Researcher: The target is a hemoglobin-like flavoprotein from Roseobacteraceae, possibly a single domain of it: MPPEQITIVQKSFQKVFLQKAEIANAFYEHLFASMPSARGMFQNDMQQQKEMFATMLVMTVRLLNRQDELAEVAKRLVLVHGRFGVTKDQFLLAGDAVVRALRDVLAEEFTPEVDAAWQQATQELVSRVAVMLPD

The starting nanobody, numbered sequentially, is: QVQLQESGGGLVQPGGSLRLSCAASGRIDRFSIMSWFRQAPGKEREFVAVATAGGGSRFYADSVQGRFTVSRDDAKNTVYLQMNSLKPEDTAVYYCAISDIFGPGNRPLYWGQGTQVTVSS

Predicted complex (target, then binder):
């Protein structure tokens, strides 16, 4: 991923860092709209799950410029999602939900340049994970 | 494989305090979430508290907010639960758990064997 694209993602995320709870809310709304069956994975304590997602997102965005650490993130995503039976197509839907959530929260700051940077960042990570998940 | 060993449970009067410990053997890293759950007799296991690594986030169930504090000692691979202002409804077996930050929080990868906490006058 080009360094300028990483910078765009990290700077745009910094603008909404205090709104990470709103990003988590929007993510799960989009995820459950596109994949209603996913609700069963999170039946209890959605507030805890949203805070874990927000923490995970902050950590991952901070690691975008560290390729060795990002590779470890991808391995962990494969391990966890494979253990819970998440398919390639389901994981792709989750990746789309992340970008949709950021679009909702960044609003007018989600310019075509910011959109393209987030699409590239999620595509690179999501593609690396998805090819290792079952169909 | 990670193994978890809880300690520090016991009998305490209402209003008292206890400190639980959970030592982990095996690899724990910055993506590992250490958490506490509890199960009272006849009830389902419920979330109590969670700590992410590196001075990260701490989250609590509403029923314990302001009374319980979770902390981690990464050098010892140990998580603690300081329980203050204990109430009879806090009586339960307390379980330590390890989850991955990338997974569902209600489905930990590893569980400890539990430690009994009894709050009784």
């Amino acid at each position: 991923m080009p360094p300028e694209q990483i910078t765009i993602v990290q700077k745009s995320f910094q603008k909404v860092f205090l709104q990470k709870a709103e990003i988590a809310n929007a993510f799960y709304e989009h995820l459950f709209a596109s994949m209603p069956s996913a609700r069963g994975m999170f039946q209890n304590d959605m507030q805890q799950q949203k805070e874990m997602f927000a923490t995970m997102l902050v950590m991952t965005v901070r690691l975008l410029n560290r390729q060795d650490e990002l590779a470890e993130v991808a391995k962990r995503l494969v391990l966890v999602h494979g253990r819970f039976g998440v398919t390639k197509d389901q994981f792709l839907l989750a990746g789309d939900a992340v970008v949709r959530a950021l679009r909702d929260v960044l609003a007018e700051e989600f310019t075509p340049e910011v959109d393209a940077a987030w699409q590239q960042a999620t595509q690179e990570l999501v593609s690396r994970v998805a090819v290792m998940l079952p169909d | 494989q990670v193994q978890l060993q809880e300690s520090g449970g016991g009998l305490v009067q209402p209003g008292g305090s206890l400190r639980l410990s959970c030592a982990a053997s095996g690899r724990i890293d910055r993506f590992s979430i250490m958490s506490w759950f509890r199960q009272a007799p006849g009830k389902e296991r419920e979330f109590v508290a969670v700590a992410t690594a590196g001075g990260g986030s701490r989250f609590y169930a509403d029923s314990v907010q302001g009374r319980f504090t979770v902390s981690r000692d990464d050098a010892k691979n140990t998580v603690y639960l300081q329980m203050n202002s204990l109430k009879p409804e806090d009586t339960a077996v307390y379980y330590c758990a390890i989850s991955d930050i990338f997974g569902p929080g209600n489905r930990p990868l590893y569980w400890g064997q539990g430690t009994q906490v009894t709050v009784s006058s």

All structures and binding effects here come from a predictive model, not from laboratory measurement.

What do the binder substitutions F31H, D100R and G105Y do together?

Modeller: The variant ranks far lower, with no reliable placement on the target. In the starting design, CDR1's F31 packs against target M59, L63, V73 and R76. In CDR3, D100 forms a salt bridge with target R76, and G105's backbone hydrogen-bonds to target Q49. Arginine at 100 plausibly turns attraction into repulsion. The starting design remains the reference.

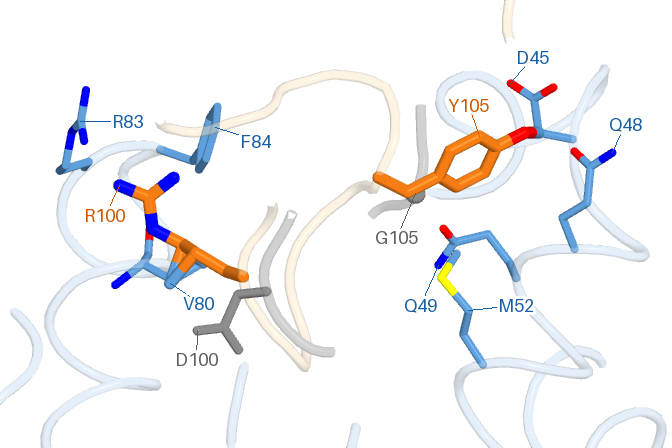
G105Y and D100R near target Q49, V80 and R83, with old side chains gray, new ones orange and target residues blue. The close-ups each come from a single predicted structure, whose polar contacts are dashed; the text follows the consensus of the predictions, so the two can differ.

Researcher: And T52S, in CDR2?

Modeller: It ranks higher and becomes the reference. Threonine only grazes target T55, and serine makes no lasting contact. Elsewhere, binder V50 now packs against target Q48, and binder F59 against target Q47 and Q48, so losing a methyl group may let this face settle differently.

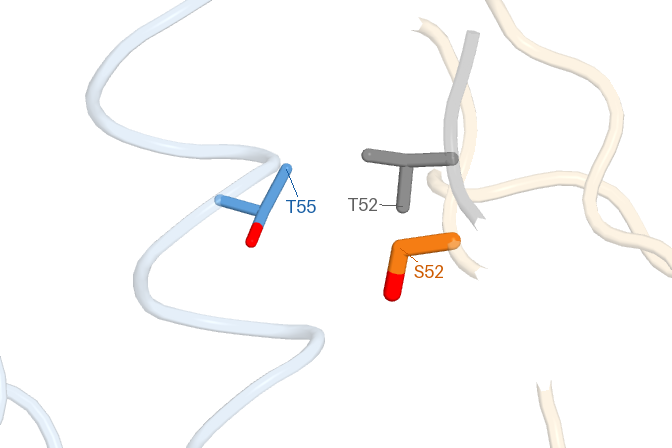
T52S beside target T55.

Researcher: What about S57R with D100N?

Modeller: Predicted affinity is much lower, and the binding position becomes uncertain. CDR2's S57 only brushes target E51 in the reference. Neutral asparagine cannot reproduce D100's salt bridge with target R76, a likely cost, though the new arginine could also contribute.

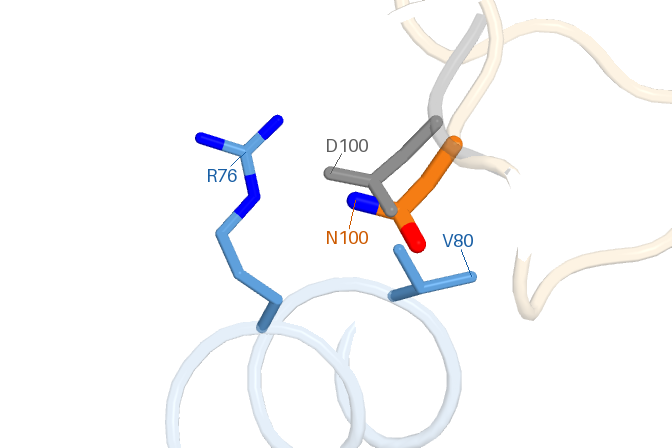
D100N with target R76 and V80.

Researcher: How do R30Y in CDR1 and A53P in CDR2 fare?

Modeller: The pair is expected to give a weaker binder. Position 30 trades a salt bridge with target E69 for packing against target M59, while proline loses A53's faint contact with that methionine. The packing may not repay the lost charge pair, or proline may strain the loop.

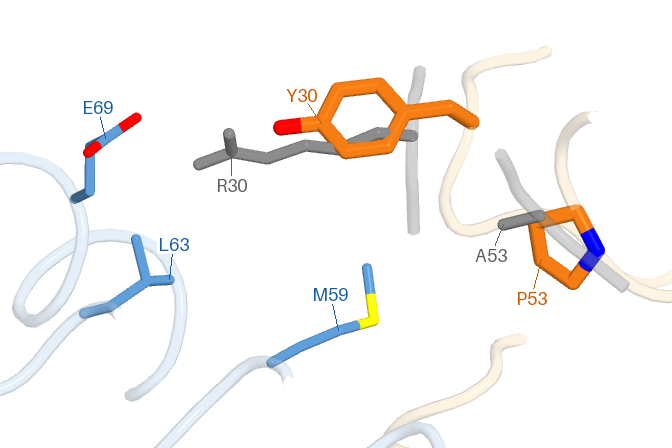
R30Y and A53P with target M59, L63 and E69.

Researcher: Suppose D29E, F31V and S57R are combined.

Modeller: That variant is far less likely to bind, by the model, and has no dependable pose. In the reference, binder D29 pairs with target R76, and F31 lies against target M59 and R76. Glutamate keeps the charge but lengthens its reach, valine offers less packing surface, and arginine adds bulk near target E51. Any could be responsible.

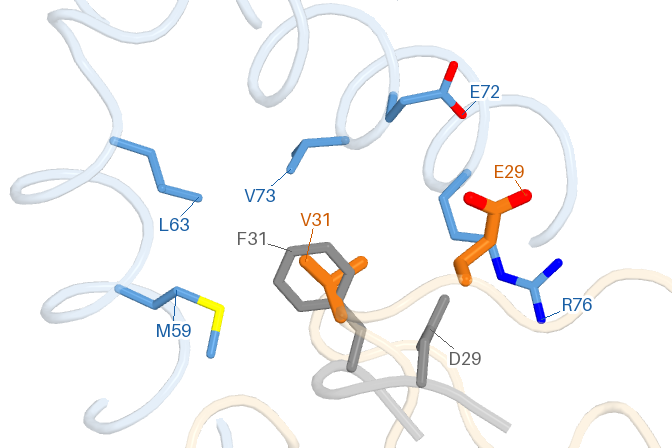
F31V and D29E near target M59, V73 and R76.

Researcher: What happens with R58G and L109F?

Modeller: They are predicted to be very harmful, leaving the complex ill-defined. CDR3's L109 packs against target V80, R83 and F84, with a backbone hydrogen bond to R83, and a rigid ring may fit poorly there. Binder R58 has no persistent target contact, but glycine could loosen CDR2.

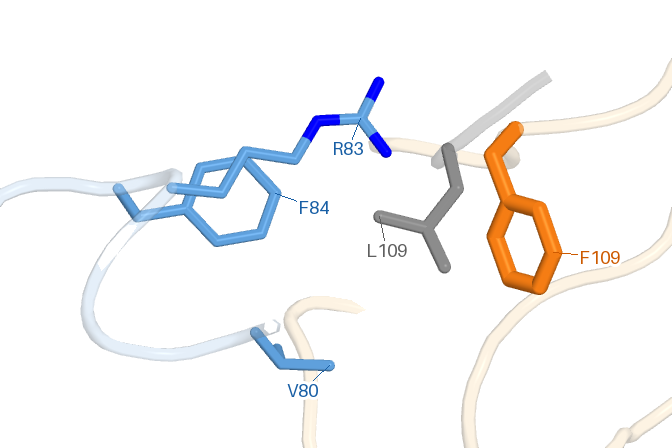
L109F with target V80, R83 and F84.

Researcher: And F31W, G103H and P104L?

Modeller: Together they rank far lower, without a trustworthy pose. The reference's P104 nestles against target V80, H81, F84 and V86, while G103 skims V80 and H81. Replacing glycine and proline probably reshapes CDR3, and tryptophan may crowd F31's site.

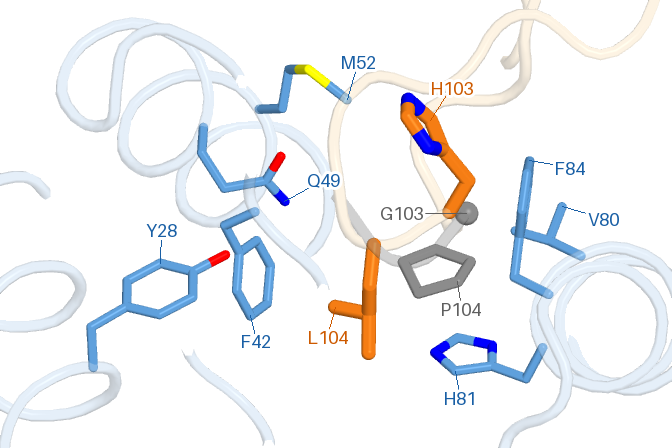
P104L and G103H near target V80, H81 and F84.

Researcher: How about F59L, N106S and L109W?

Modeller: A much weaker binder is expected, and the model cannot place it convincingly. Binder F59 loses the ring that rests on target Q47 and Q48, and tryptophan may overfill L109's site. Binder N106 has only glancing contacts with target Q48, Q49 and M52.

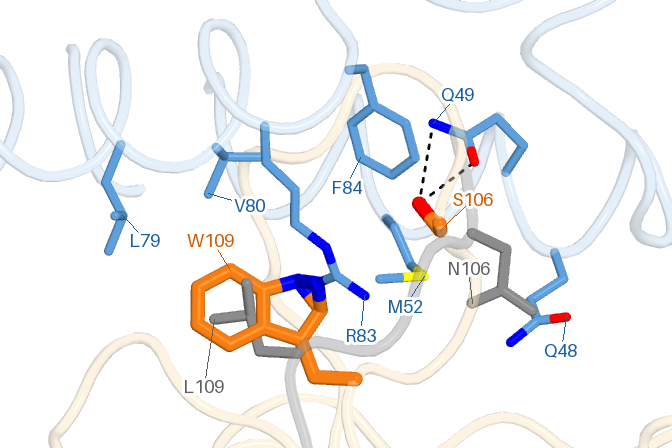
N106S and L109W near target Q49, M52, R83 and F84.

Researcher: What do D100W, G105S and R107G give?

Modeller: Far lower predicted affinity, with no settled pose. They remove the acid paired with target R76 and the binder arginine that packs on target F84. Serine may also restrict the turn at G105, which lies lightly against target F42 and Q49.

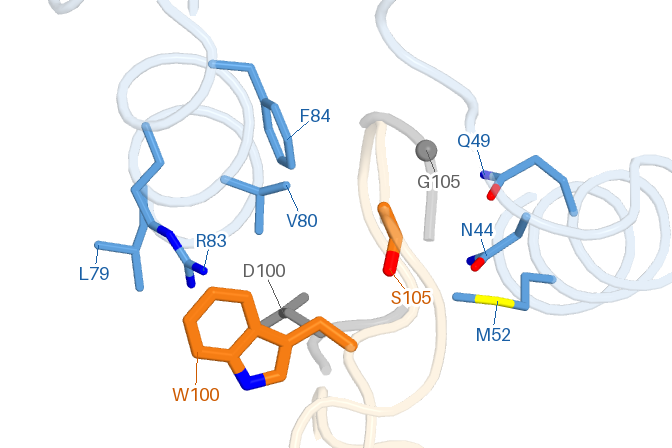
D100W and G105S near target Q49, V80 and F84.

Researcher: And F31L, N106S and L109S?

Modeller: Binding is much less likely, by the model, and the placement is unreliable. Shrinking binder F31 and L109 probably weakens two separate packing sites, one at target M59 and the other around target F84.

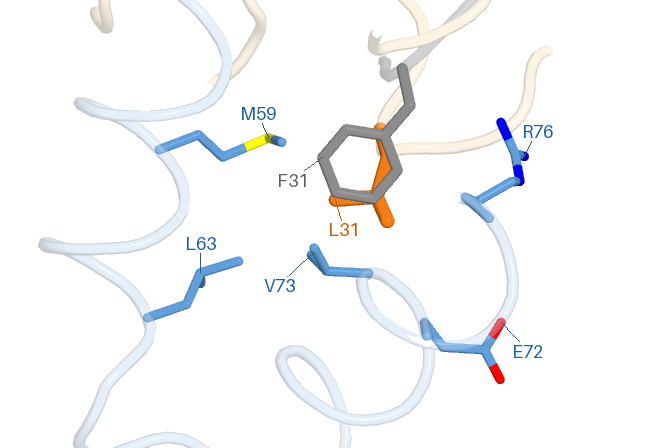
F31L with target M59, L63, V73 and R76.

Researcher: What about S32A, I101V and G105L?

Modeller: This variant ranks far below the reference and finds no clear pose. Binder I101 packs against target M52, T55 and M56, which the shorter valine may reach less well. Leucine adds bulk to the CDR3 turn, while the replaced S32 only brushes target R76.

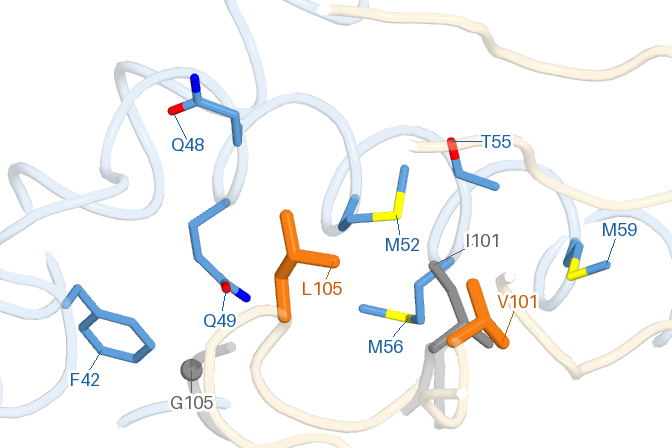
I101V and G105L near target Q49, M52, T55 and M56.

Researcher: What if S52T restores the threonine, alongside F59Y?

Modeller: The pair is predicted to be helpful, and both substitutions enter the reference. Binder T52 now packs against target M52. Binder Y59 keeps target Q47 and Q48 and adds E51, polar surroundings that plausibly suit a hydroxyl. Binder F37, V50 and I101 gain packing with target N44, M52 and M59, respectively, while L109 loses target V80. Since serine ranks higher alongside F59, the preference at 52 may depend on context.

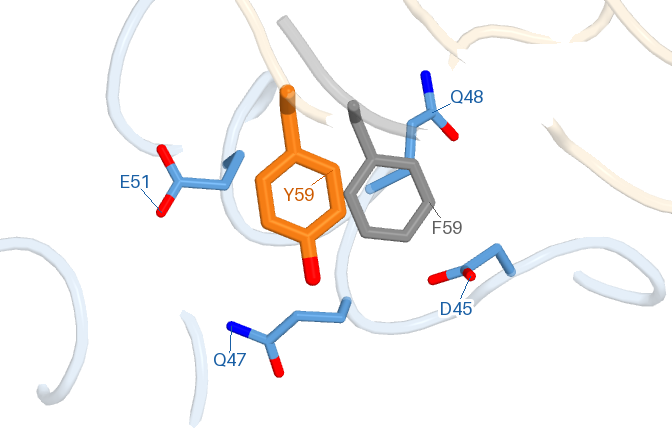
F59Y with target Q47, Q48 and E51.

Researcher: How do I33L, S57G and F102Y compare?

Modeller: The variant is expected to be a stronger binder and becomes the reference. CDR3's Y102 keeps the ring's packing against target M56, V73 and L77, gives up R76, and hydrogen-bonds to target T60. CDR1's L33 still packs on target M52, and G57 drops serine's faint contacts. The hydrogen bond is an appealing explanation, but no variant isolates it.

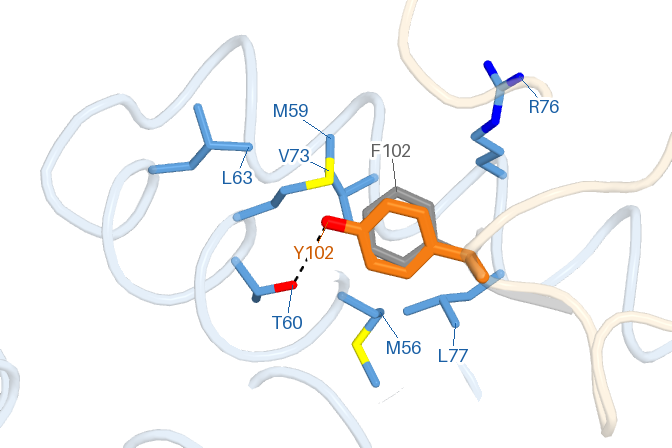
F102Y with target M56, T60, V73 and L77.

Researcher: And Y59F, P104R and R107K?

Modeller: Predicted affinity falls sharply, and the pose is in doubt. Binder Y59, now against target E51 and M52, loses its hydroxyl. Arginine puts a charge where P104 meets target V80, H81 and F84, and lysine lacks R107's flat guanidinium, which may suit target F84.

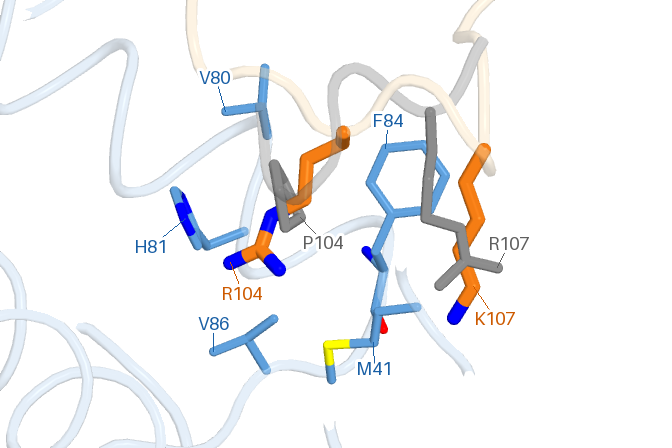
P104R and R107K, laid onto the reference's pose, near target V80, H81 and F84.

Researcher: What do P104Q and G105D do?

Modeller: They rank far lower, despite new contacts. Binder Q104 hydrogen-bonds to target Y28, both new residues make backbone hydrogen bonds with target Q49, and D105 packs on target F84. However, proline's packing disappears, binder T52 loses target M52, and binder L109 loses target F84. The polar contacts apparently fail to compensate.

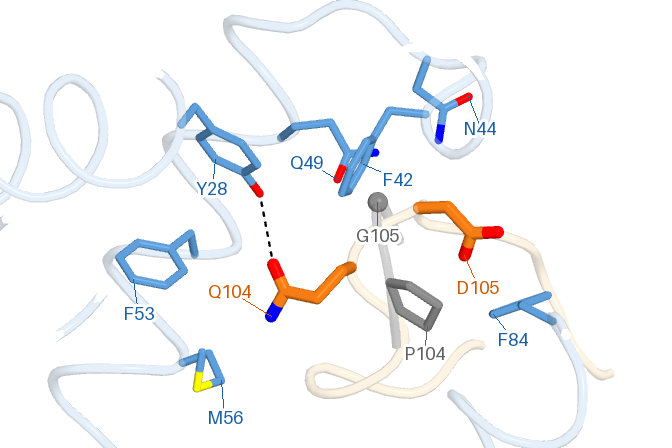
P104Q and G105D with target Y28, Q49 and F84.

Researcher: How about R30F, Y102S and G105M?

Modeller: The model makes binding far less likely and offers no credible pose. Binder R30's salt bridge with target E69 goes, serine is too small to fill Y102's largely hydrophobic site, and methionine may crowd the turn.

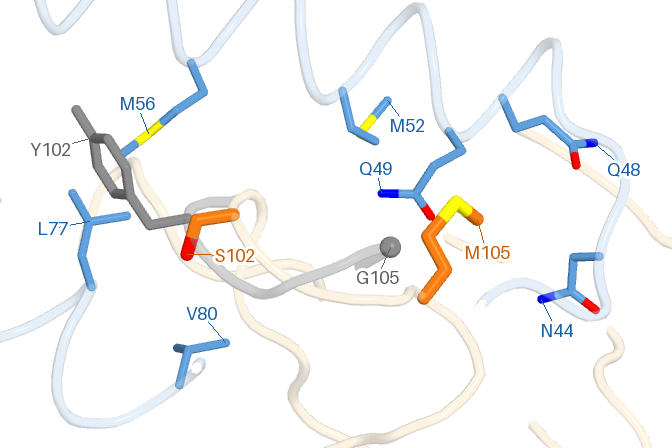
Y102S and G105M near target Q49, M56 and L77.

Researcher: And D29E with T52F?

Modeller: These are predicted to be very harmful, with no well-defined complex. Phenylalanine may be too large where binder T52 meets target M52, and glutamate may disturb D29's pairing with target R76.

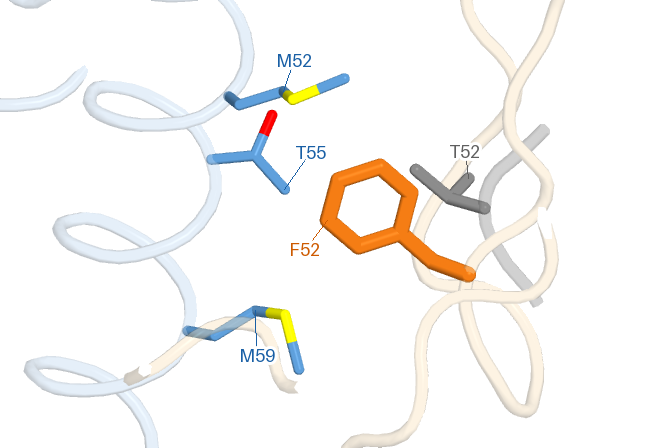
T52F with target M52, T55 and M59.

Researcher: Which design is best overall, and what does this target want?

Modeller: The best carries I33L, S57G, F59Y and F102Y. It ranks far above the start, with a moderately confident predicted interface.

Its sequence is: QVQLQESGGGLVQPGGSLRLSCAASGRIDRFSLMSWFRQAPGKEREFVAVATAGGGGRYYADSVQGRFTVSRDDAKNTVYLQMNSLKPEDTAVYYCAISDIYGPGNRPLYWGQGTQVTVSS

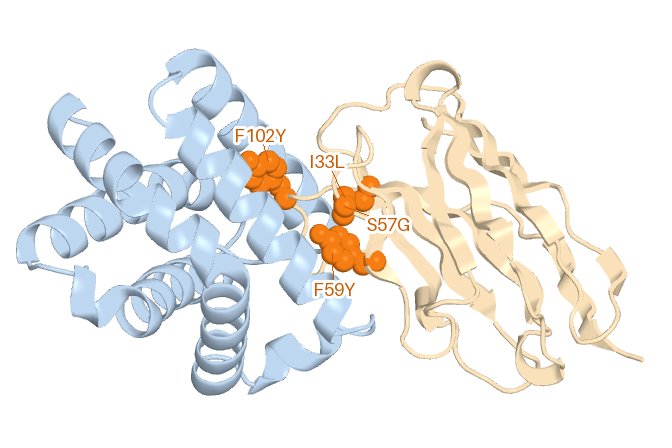
The final complex, with the target pale blue, the binder pale orange and side chains that differ from the start as orange spheres.

The predictions favor a hydrophobic core on the target's helices: binder F31 against target M59, L33 and a small residue at 52 against M52, I101 against T55, M56 and M59, and Y102 against M56, V73 and L77 with its hydroxyl reaching T60. Binder P104, R107 and L109 cover the patch around target F84, and Y59 suits the edge at target E51.

They also favor complementary charges, with aspartates at binder 29 and 100 facing target R76 and arginine at binder 30 facing target E69. They disfavor removing those charges, resizing binder F31 or L109, adding bulk at 52, or replacing G103, P104 or G105 in the CDR3 turn. These cautions all come from combined substitutions, so the cost of each alone remains uncertain.